# A nanobody against the ribosome-binding factor RbfA

The surface covered here is a patch of β-strands, with neighbouring loops and helix, on the 30S ribosome-binding factor RbfA from an unclassified Hydrogenobaculum. It mixes hydrophobic side chains with charged and polar ones. The binder is a 125-residue nanobody.

Target sequence: MSKQKDMLKRTIEKEVANILVKDIENIPGFVTVNGVLLSEDGKNVLISISVLEKDKEDAVLKRLQSARDYIRHLLAKRIKTKSLPKIDFVVSKED

Starting nanobody: DVQLVESGGGLVNPGGSLRLSCAASGRTSRIFAMGWFRQAPGKEREFVVAISRLGTTKDAVSLEGRFTISRDNAKNTVYLQINSLRPEDTAVYYCASKELFDDDVSDDPEDYDYWGQGTLVTVSS

Co-folded model of the target and the binder:
């Protein structure tokens, strides 16, 4: 993975974590961003989250998926890019 | 948990084509990748092809590109297209899902967390 993709990956991880804390209302559980993967063509990004309350994982994921376009919009403004990858979320296993 | 259901198996003539489906249900939010394995009578389970949520694919080189995976993003379903079928392709085909978040679309069956019951493909000799 190129240095540019590594930097974008880290920036996305940081900014999404901030957006979830500050800008997304009514998340029904405690969410942590665990990591980010970018596709090789740079057009897709997958964001790994964990939810403290296991019984709320599906509800949290549904809330974040409903807000994907809004989150992507906020992220694009913070990274100042014309072309941000499409985002999606997955729930990771707890470590 | 995740439940995987394969379908589309059957009897086919050599040189034919077949399309298998695998539908995932349950806690599909945790699926990072899905793949196909097969097990012929008396042999170990072997890797066929896999695809991740990022669209990354990996296929077994020995199968010479005859096996193609695709994913329906809306339905949590993957498909296996099998072309130019040979008698040695006779096997039970298994769908599997992987939850570990990394950038590897593993060919190791031990990396897959959930498995379907399999669908039988028989190629006449």
């Amino acid at each position: 993975m190129s240095k540019q993709k590594d930097m974008l990956k880290r920036t996305i991880e940081k900014e999404v974590a901030n957006i979830l804390v500050k800008d997304i209302e009514n998340i029904p559980g405690f969410v942590t961003v665990n990591g980010v993967l970018l596709s090789e063509d740079g057009k897709n990004v997958l964001i790994s989250i964990s939810v403290l309350e296991k019984d709320k994982e599906d509800a949290v994921l549904k809330r974040l998926q409903s807000a994907r376009d809004y989150i992507r919009h906020l992220l694009a403004k913070r990274i100042k890019t014309k072309s941000l990858p499409k985002i999606d979320f997955v729930v990771s296993k707890e470590d | 948990d995740v439940q995987l259901v394969e379908s589309g198996g059957g009897l086919v003539n050599p040189g034919g084509s077949l399309r298998l489906s695998c539908a995932a249900s349950g806690r599909t939010s945790r699926i990072f990748a899905m793949g196909w394995f097969r097990q012929a009578p008396g042999k170990e389970r072997e890797f066929v092809v896999a695809i991740s949520r990022l669209g990354t694919t990996k296929d077994a080189v020995s199968l010479e590109g005859r096996f193609t995976i695709s994913r329906d993003n809306a339905k949590n379903t993957v498909y296996l297209q099998i072309n130019s079928l040979r008698p040695e392709d006779t096997a039970v085909y298994y769908c599997a899902s992987k939850e570990l978040f990394d950038d590897d679309v593993s060919d190791d069956p031990e990396d897959y967390d959930y498995w379907g019951q399999g669908t039988l493909v028989t190629v006449s000799s």

All structures and all gains or losses in binding come from computation, with no measurement to confirm them. Residues are numbered sequentially along each chain, not by an antibody scheme. Every mutation is in the nanobody, and each variant is built on and compared with the current lead. The first lead is the starting design, for which no binding pose can be assigned with confidence.

## Variant 1: S29→T

S29→T, in CDR1, gives a poorer predicted binder. Threonine keeps the hydroxyl and adds a methyl branch. Neither design has a reliable pose, so contacts cannot explain the difference. The starting design remains the lead.

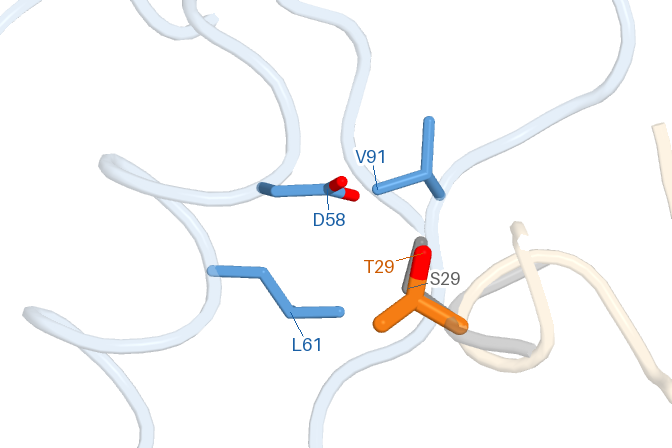
S29→T near target D58, L61 and V91, with the old side chain in gray, the new one in orange and target residues in blue. Here and below, any dashes link polar atoms that lie close in one sampled model; the text goes by what most predictions agree on, which may be fewer bonds.

## Variant 2: S29→A

With S29→A, predicted binding is stronger. A defined pose now emerges, in which A29 packs against target L61 and V91 and forms a backbone-to-backbone hydrogen bond with V91. A methyl group probably suits these greasy neighbours better than a hydroxyl, which is costly to remove from water. This variant becomes the current lead.

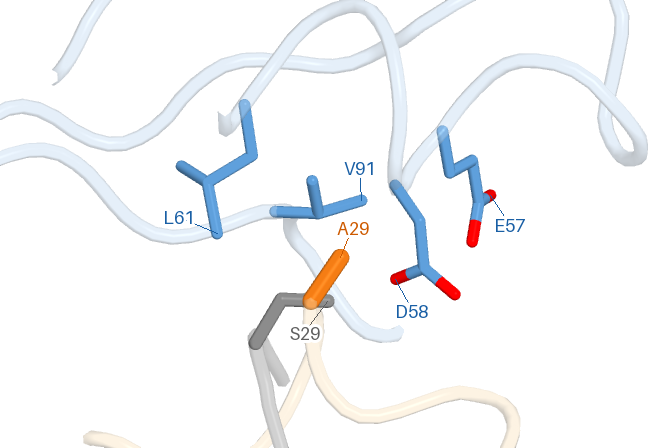
S29→A with target E57, D58, L61 and V91.

## Variant 3: E99→P

E99→P, in CDR3, is predicted to destabilize the complex severely. E99 rests against target K93, whereas the proline variant has no dependable pose. Proline removes the negative charge and restricts the backbone, and either change could be responsible. E99 stays.

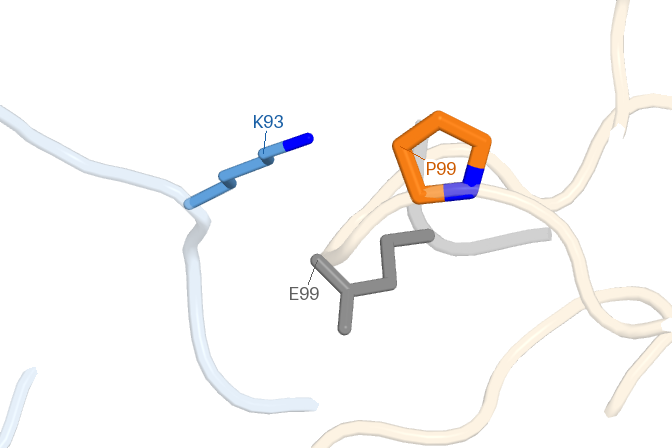
E99→P beside target K93, with the variant superimposed on the earlier design's pose.

## Variant 4: A29→W

A29→W leaves predicted binding about the same. Tryptophan preserves the contacts with target L61 and V91, including the backbone hydrogen bond. It also packs against target E57 and D58 and hydrogen-bonds to E57, but the nanobody's R27 loses its salt bridge to that glutamate. The site evidently has room for a large ring, with gains and losses perhaps cancelling. The lead keeps alanine.

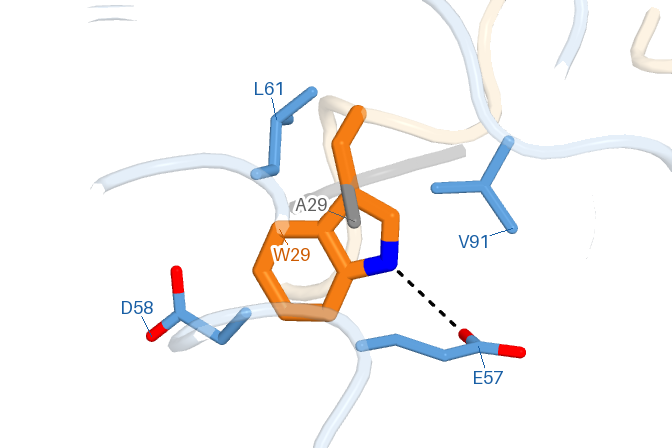
A29→W with target E57, D58, L61 and V91.

## Variant 5: S52→N/T56→D

The CDR2 pair S52→N/T56→D is superior by the score. Position 52 has no persistent contact with the target before or after. T56 has none either, but D56 lies against target S39 and E40 and hydrogen-bonds to the E40 backbone. That bond may outweigh the repulsion from the nearby E40 carboxylate, although the two mutations arrive together and neither can be credited alone. Both are carried forward.

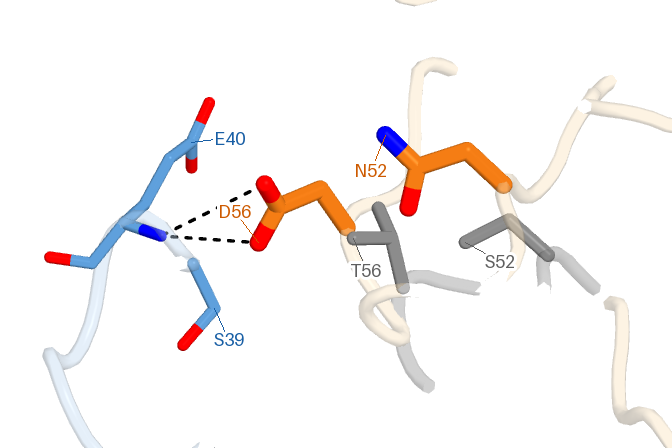
S52→N/T56→D with target S39 and E40.

## Variant 6: R27→E

Predicted binding is much weaker after R27→E in CDR1. Arginine forms a salt bridge with target E57, and with glutamate the pose becomes uncertain. Because A29→W loses the same bridge at no net cost, repulsion from target E57 and D58 may matter more than the missing bridge itself. R27 is retained.

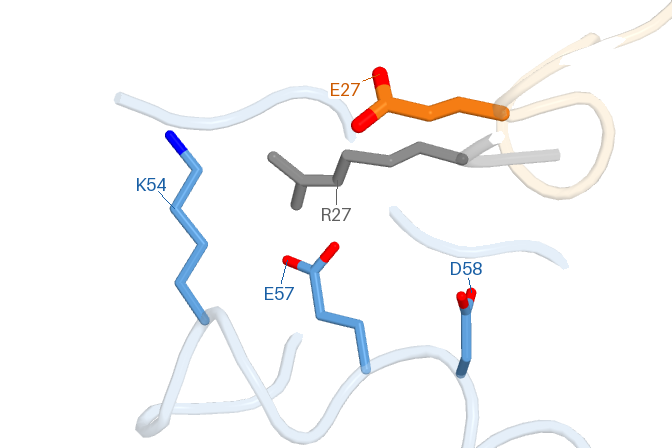
R27→E near target K54, E57 and D58.

## Variant 7: F101→V

F101→V, in CDR3, yields a far better predicted binder. Phenylalanine spreads over target G35, V36, L37, L46, S48 and V90, while valine makes no lasting contact. The neighbouring nanobody residue L100 now packs against target L37. The contacts alone do not explain so large a gain, though the bulky ring may have kept the loop from seating well. This is the new lead.

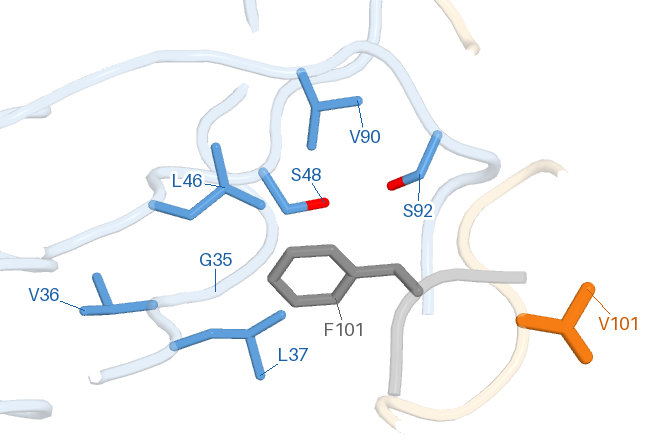
F101→V with target G35, V36, L37, L46, S48, V90 and S92.

## Variant 8: L54→I

L54→I, in CDR2, is essentially level with the lead by the score. Leucine packs against target L37, L38, S39, N44, V45 and L46, and its backbone hydrogen-bonds to N44. Isoleucine gives up V45 and the hydrogen bond but covers the rest. Similar hydrophobic bulk seems sufficient despite the different branching. The lead is unchanged.

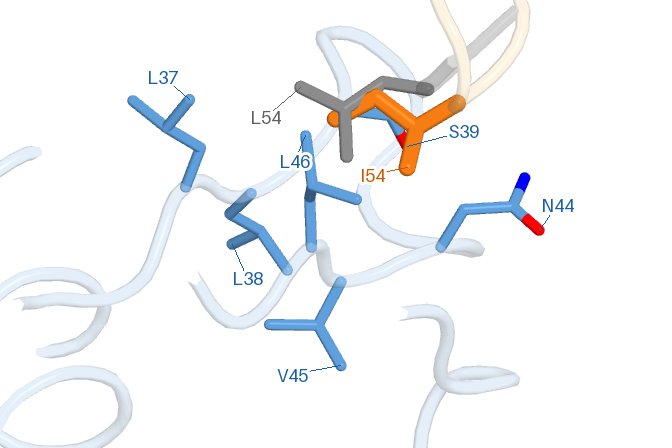
L54→I with target L37, L38, S39, N44, V45 and L46.

## Variant 9: I31→E

I31→E, in CDR1, is far inferior by the score. Isoleucine only grazes target V90, yet the glutamate variant has no trustworthy pose. So light a contact does not account for the loss. A charge may be unwelcome near the hydrophobic strands, or I31 may help shape its own loop. Isoleucine stays.

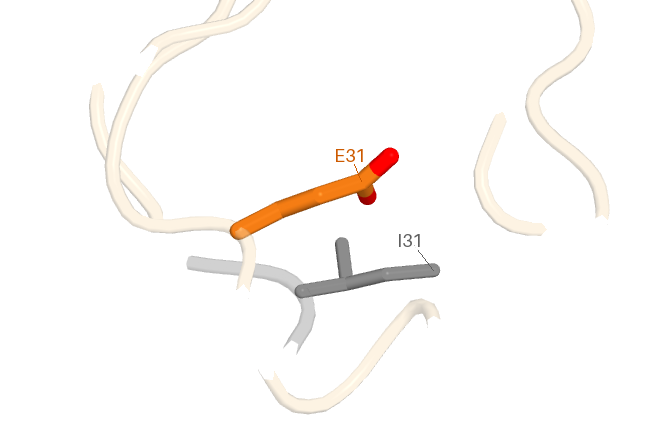
I31→E, with no target residue close enough to be drawn.

## Variant 10: L54→A

L54→A makes a much poorer predicted binder. Leucine's packing across target L37 to S39 and N44 to L46 gives way to an unresolved pose. Given that isoleucine is tolerated, the likely problem is that a single methyl group cannot cover this patch. The mutation is dropped.

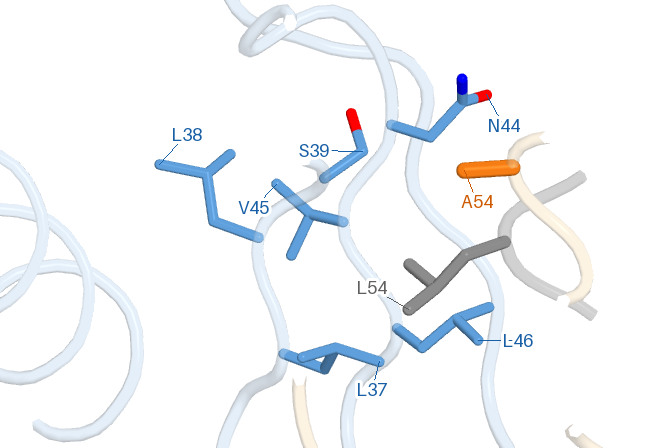
L54→A with target L37, L38, S39, N44, V45 and L46.

## Variant 11: L54→M

L54→M is predicted to stabilize the complex. Methionine keeps the packing on target L37, L38, S39 and L46 and the hydrogen bond from its backbone to N44, but no longer packs against N44 or V45. The gain therefore does not come from touching more residues. A flexible, unbranched hydrophobic chain may simply fit more comfortably. M54 joins the current lead.

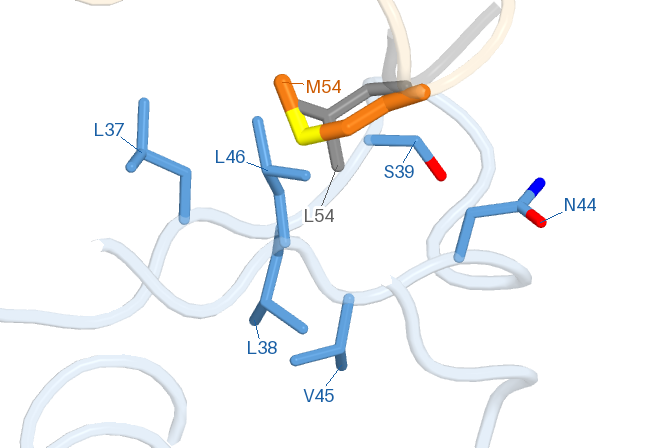
L54→M with target L37, L38, S39, N44, V45 and L46.

## Variant 12: D56→G

D56→G weakens predicted binding sharply. Glycine loses the aspartate's packing on target S39 and E40 and its hydrogen bond to the E40 backbone. The nanobody's M54 also loses its bond to target N44, and L100 leaves target L37 and S92. New salt bridges, from nanobody R53 to target D88 and from nanobody E99 and D113 to target K93, do not compensate. D56 appears to hold CDR2 in place, and glycine's flexibility may add to the damage. Aspartate is kept.

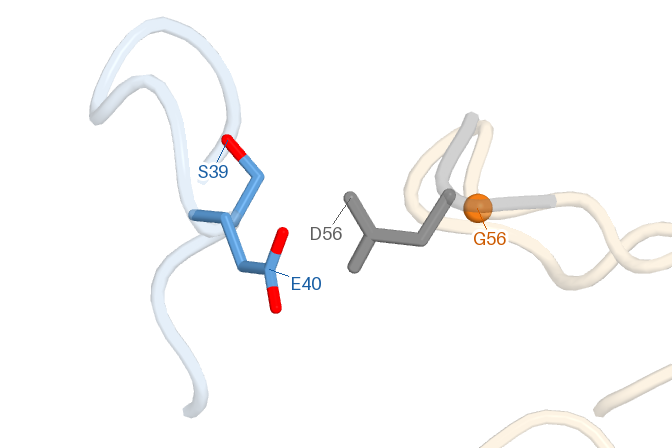
D56→G with target S39 and E40.

## Variant 13: D102→S

For D102→S, in CDR3, predicted binding hardly moves. Neither residue engages the target steadily. The salt bridge between nanobody R27 and target E57 disappears, again with no net penalty, which suggests that it is dispensable. The lead keeps D102.

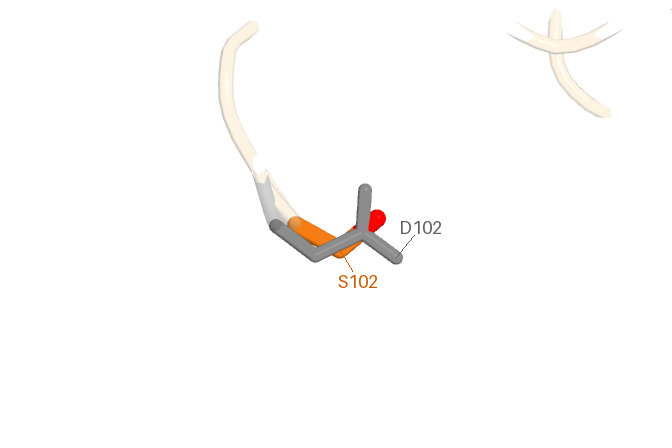
D102→S, with no target residue within drawing range.

## Variant 14: F32→L/D103→S

F32→L/D103→S is predicted to destabilize the complex considerably. In CDR1, F32 packs against target L46, whereas leucine only brushes L37 and L46. In CDR3, D103 lies against target L37, and serine loses that contact. Nanobody M54 also loses its hydrogen bond to target N44, while nanobody E99 gains packing and D113 a salt bridge with target K93. Thinner coverage of the target's leucines is a plausible cause, but the blame cannot be divided between the mutations. Neither is kept.

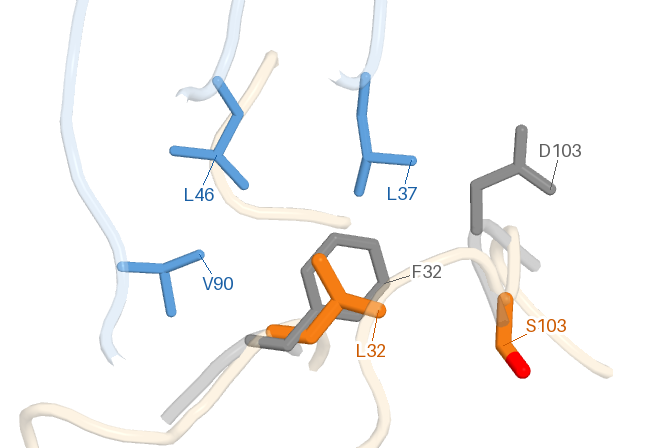
F32→L/D103→S with target L37, L46 and V90.

## Variant 15: A29→S

Restoring serine with A29→S gives weaker predicted binding. In the current lead, A29 packs against target E57, D58, L61 and V91, and its backbone hydrogen-bonds to D58 and to the V91 backbone. Serine keeps the V91 bond and still hydrogen-bonds to D58, but loses the packing on E57. Alanine and tryptophan fare alike here, while serine and threonine do worse, so the site seems to care more about nonpolar character than size. Alanine remains.

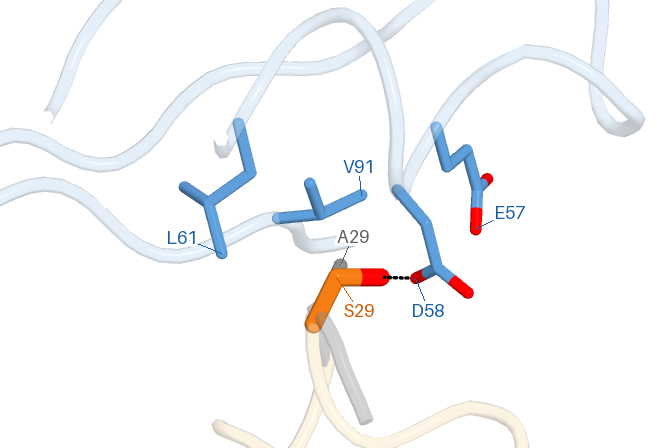
A29→S with target E57, D58, L61 and V91.

## Variant 16: V105→I

V105→I, in CDR3, makes no appreciable difference to predicted binding. Neither side chain is in sustained contact with the target, so the extra carbon presumably has nothing there to pack against. The lead keeps valine.

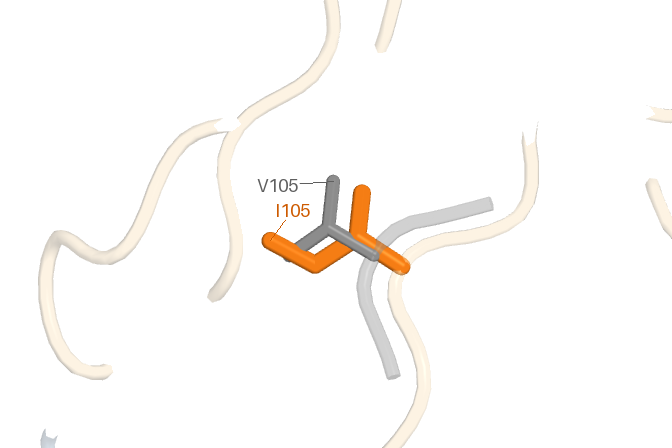
V105→I, with no target residue near enough to appear.

## The final design

The best design overall is variant 11, carrying S29→A/S52→N/L54→M/T56→D/F101→V. It is a far better predicted binder than the start, and its interface is modelled with confidence.

Final nanobody: DVQLVESGGGLVNPGGSLRLSCAASGRTARIFAMGWFRQAPGKEREFVVAINRMGDTKDAVSLEGRFTISRDNAKNTVYLQINSLRPEDTAVYYCASKELVDDDVSDDPEDYDYWGQGTLVTVSS

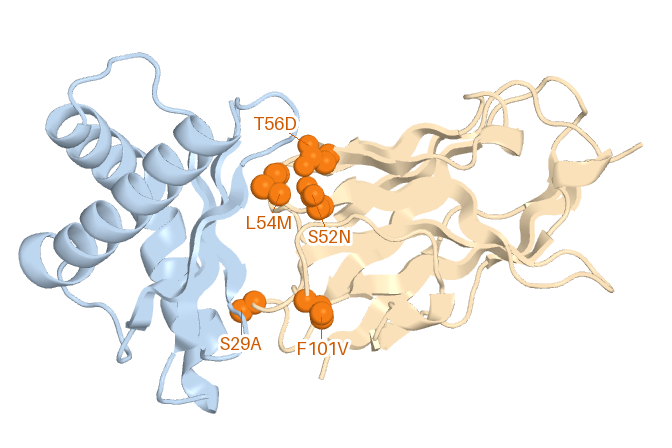
The whole final complex, with the target in pale blue, the nanobody in pale orange and the side chains that differ from the start as orange spheres.

## What this target wants from a binder

The predictions favor hydrophobic coverage of the target's strands around L37 and L46. Nanobody position 54 needs a sizeable nonpolar side chain: methionine does best, leucine and isoleucine serve, and alanine appears too small. Nanobody F32, R53, L100 and D103 complete the coverage, although their individual contributions are not isolated. Beside this patch, the models favor aspartate at nanobody position 56, bonded to the backbone of target E40.

At the helix, they favor a nonpolar residue at nanobody position 29, against target L61 and V91, with its backbone paired to V91. Alanine is enough. In the final model, nanobody R27 and R30 form salt bridges with target E57, and the backbones of T28 and A29 hydrogen-bond to target D58.

In the nanobody, the predictions argue against glutamate at 27 or 31, a small hydroxyl side chain at 29, glycine at 56, proline at 99, and combining F32→L with D103→S. They prefer valine to phenylalanine at 101, and are indifferent to the changes tried at 102 and 105. Extra contacts or salt bridges do not by themselves make a better predicted binder on this surface.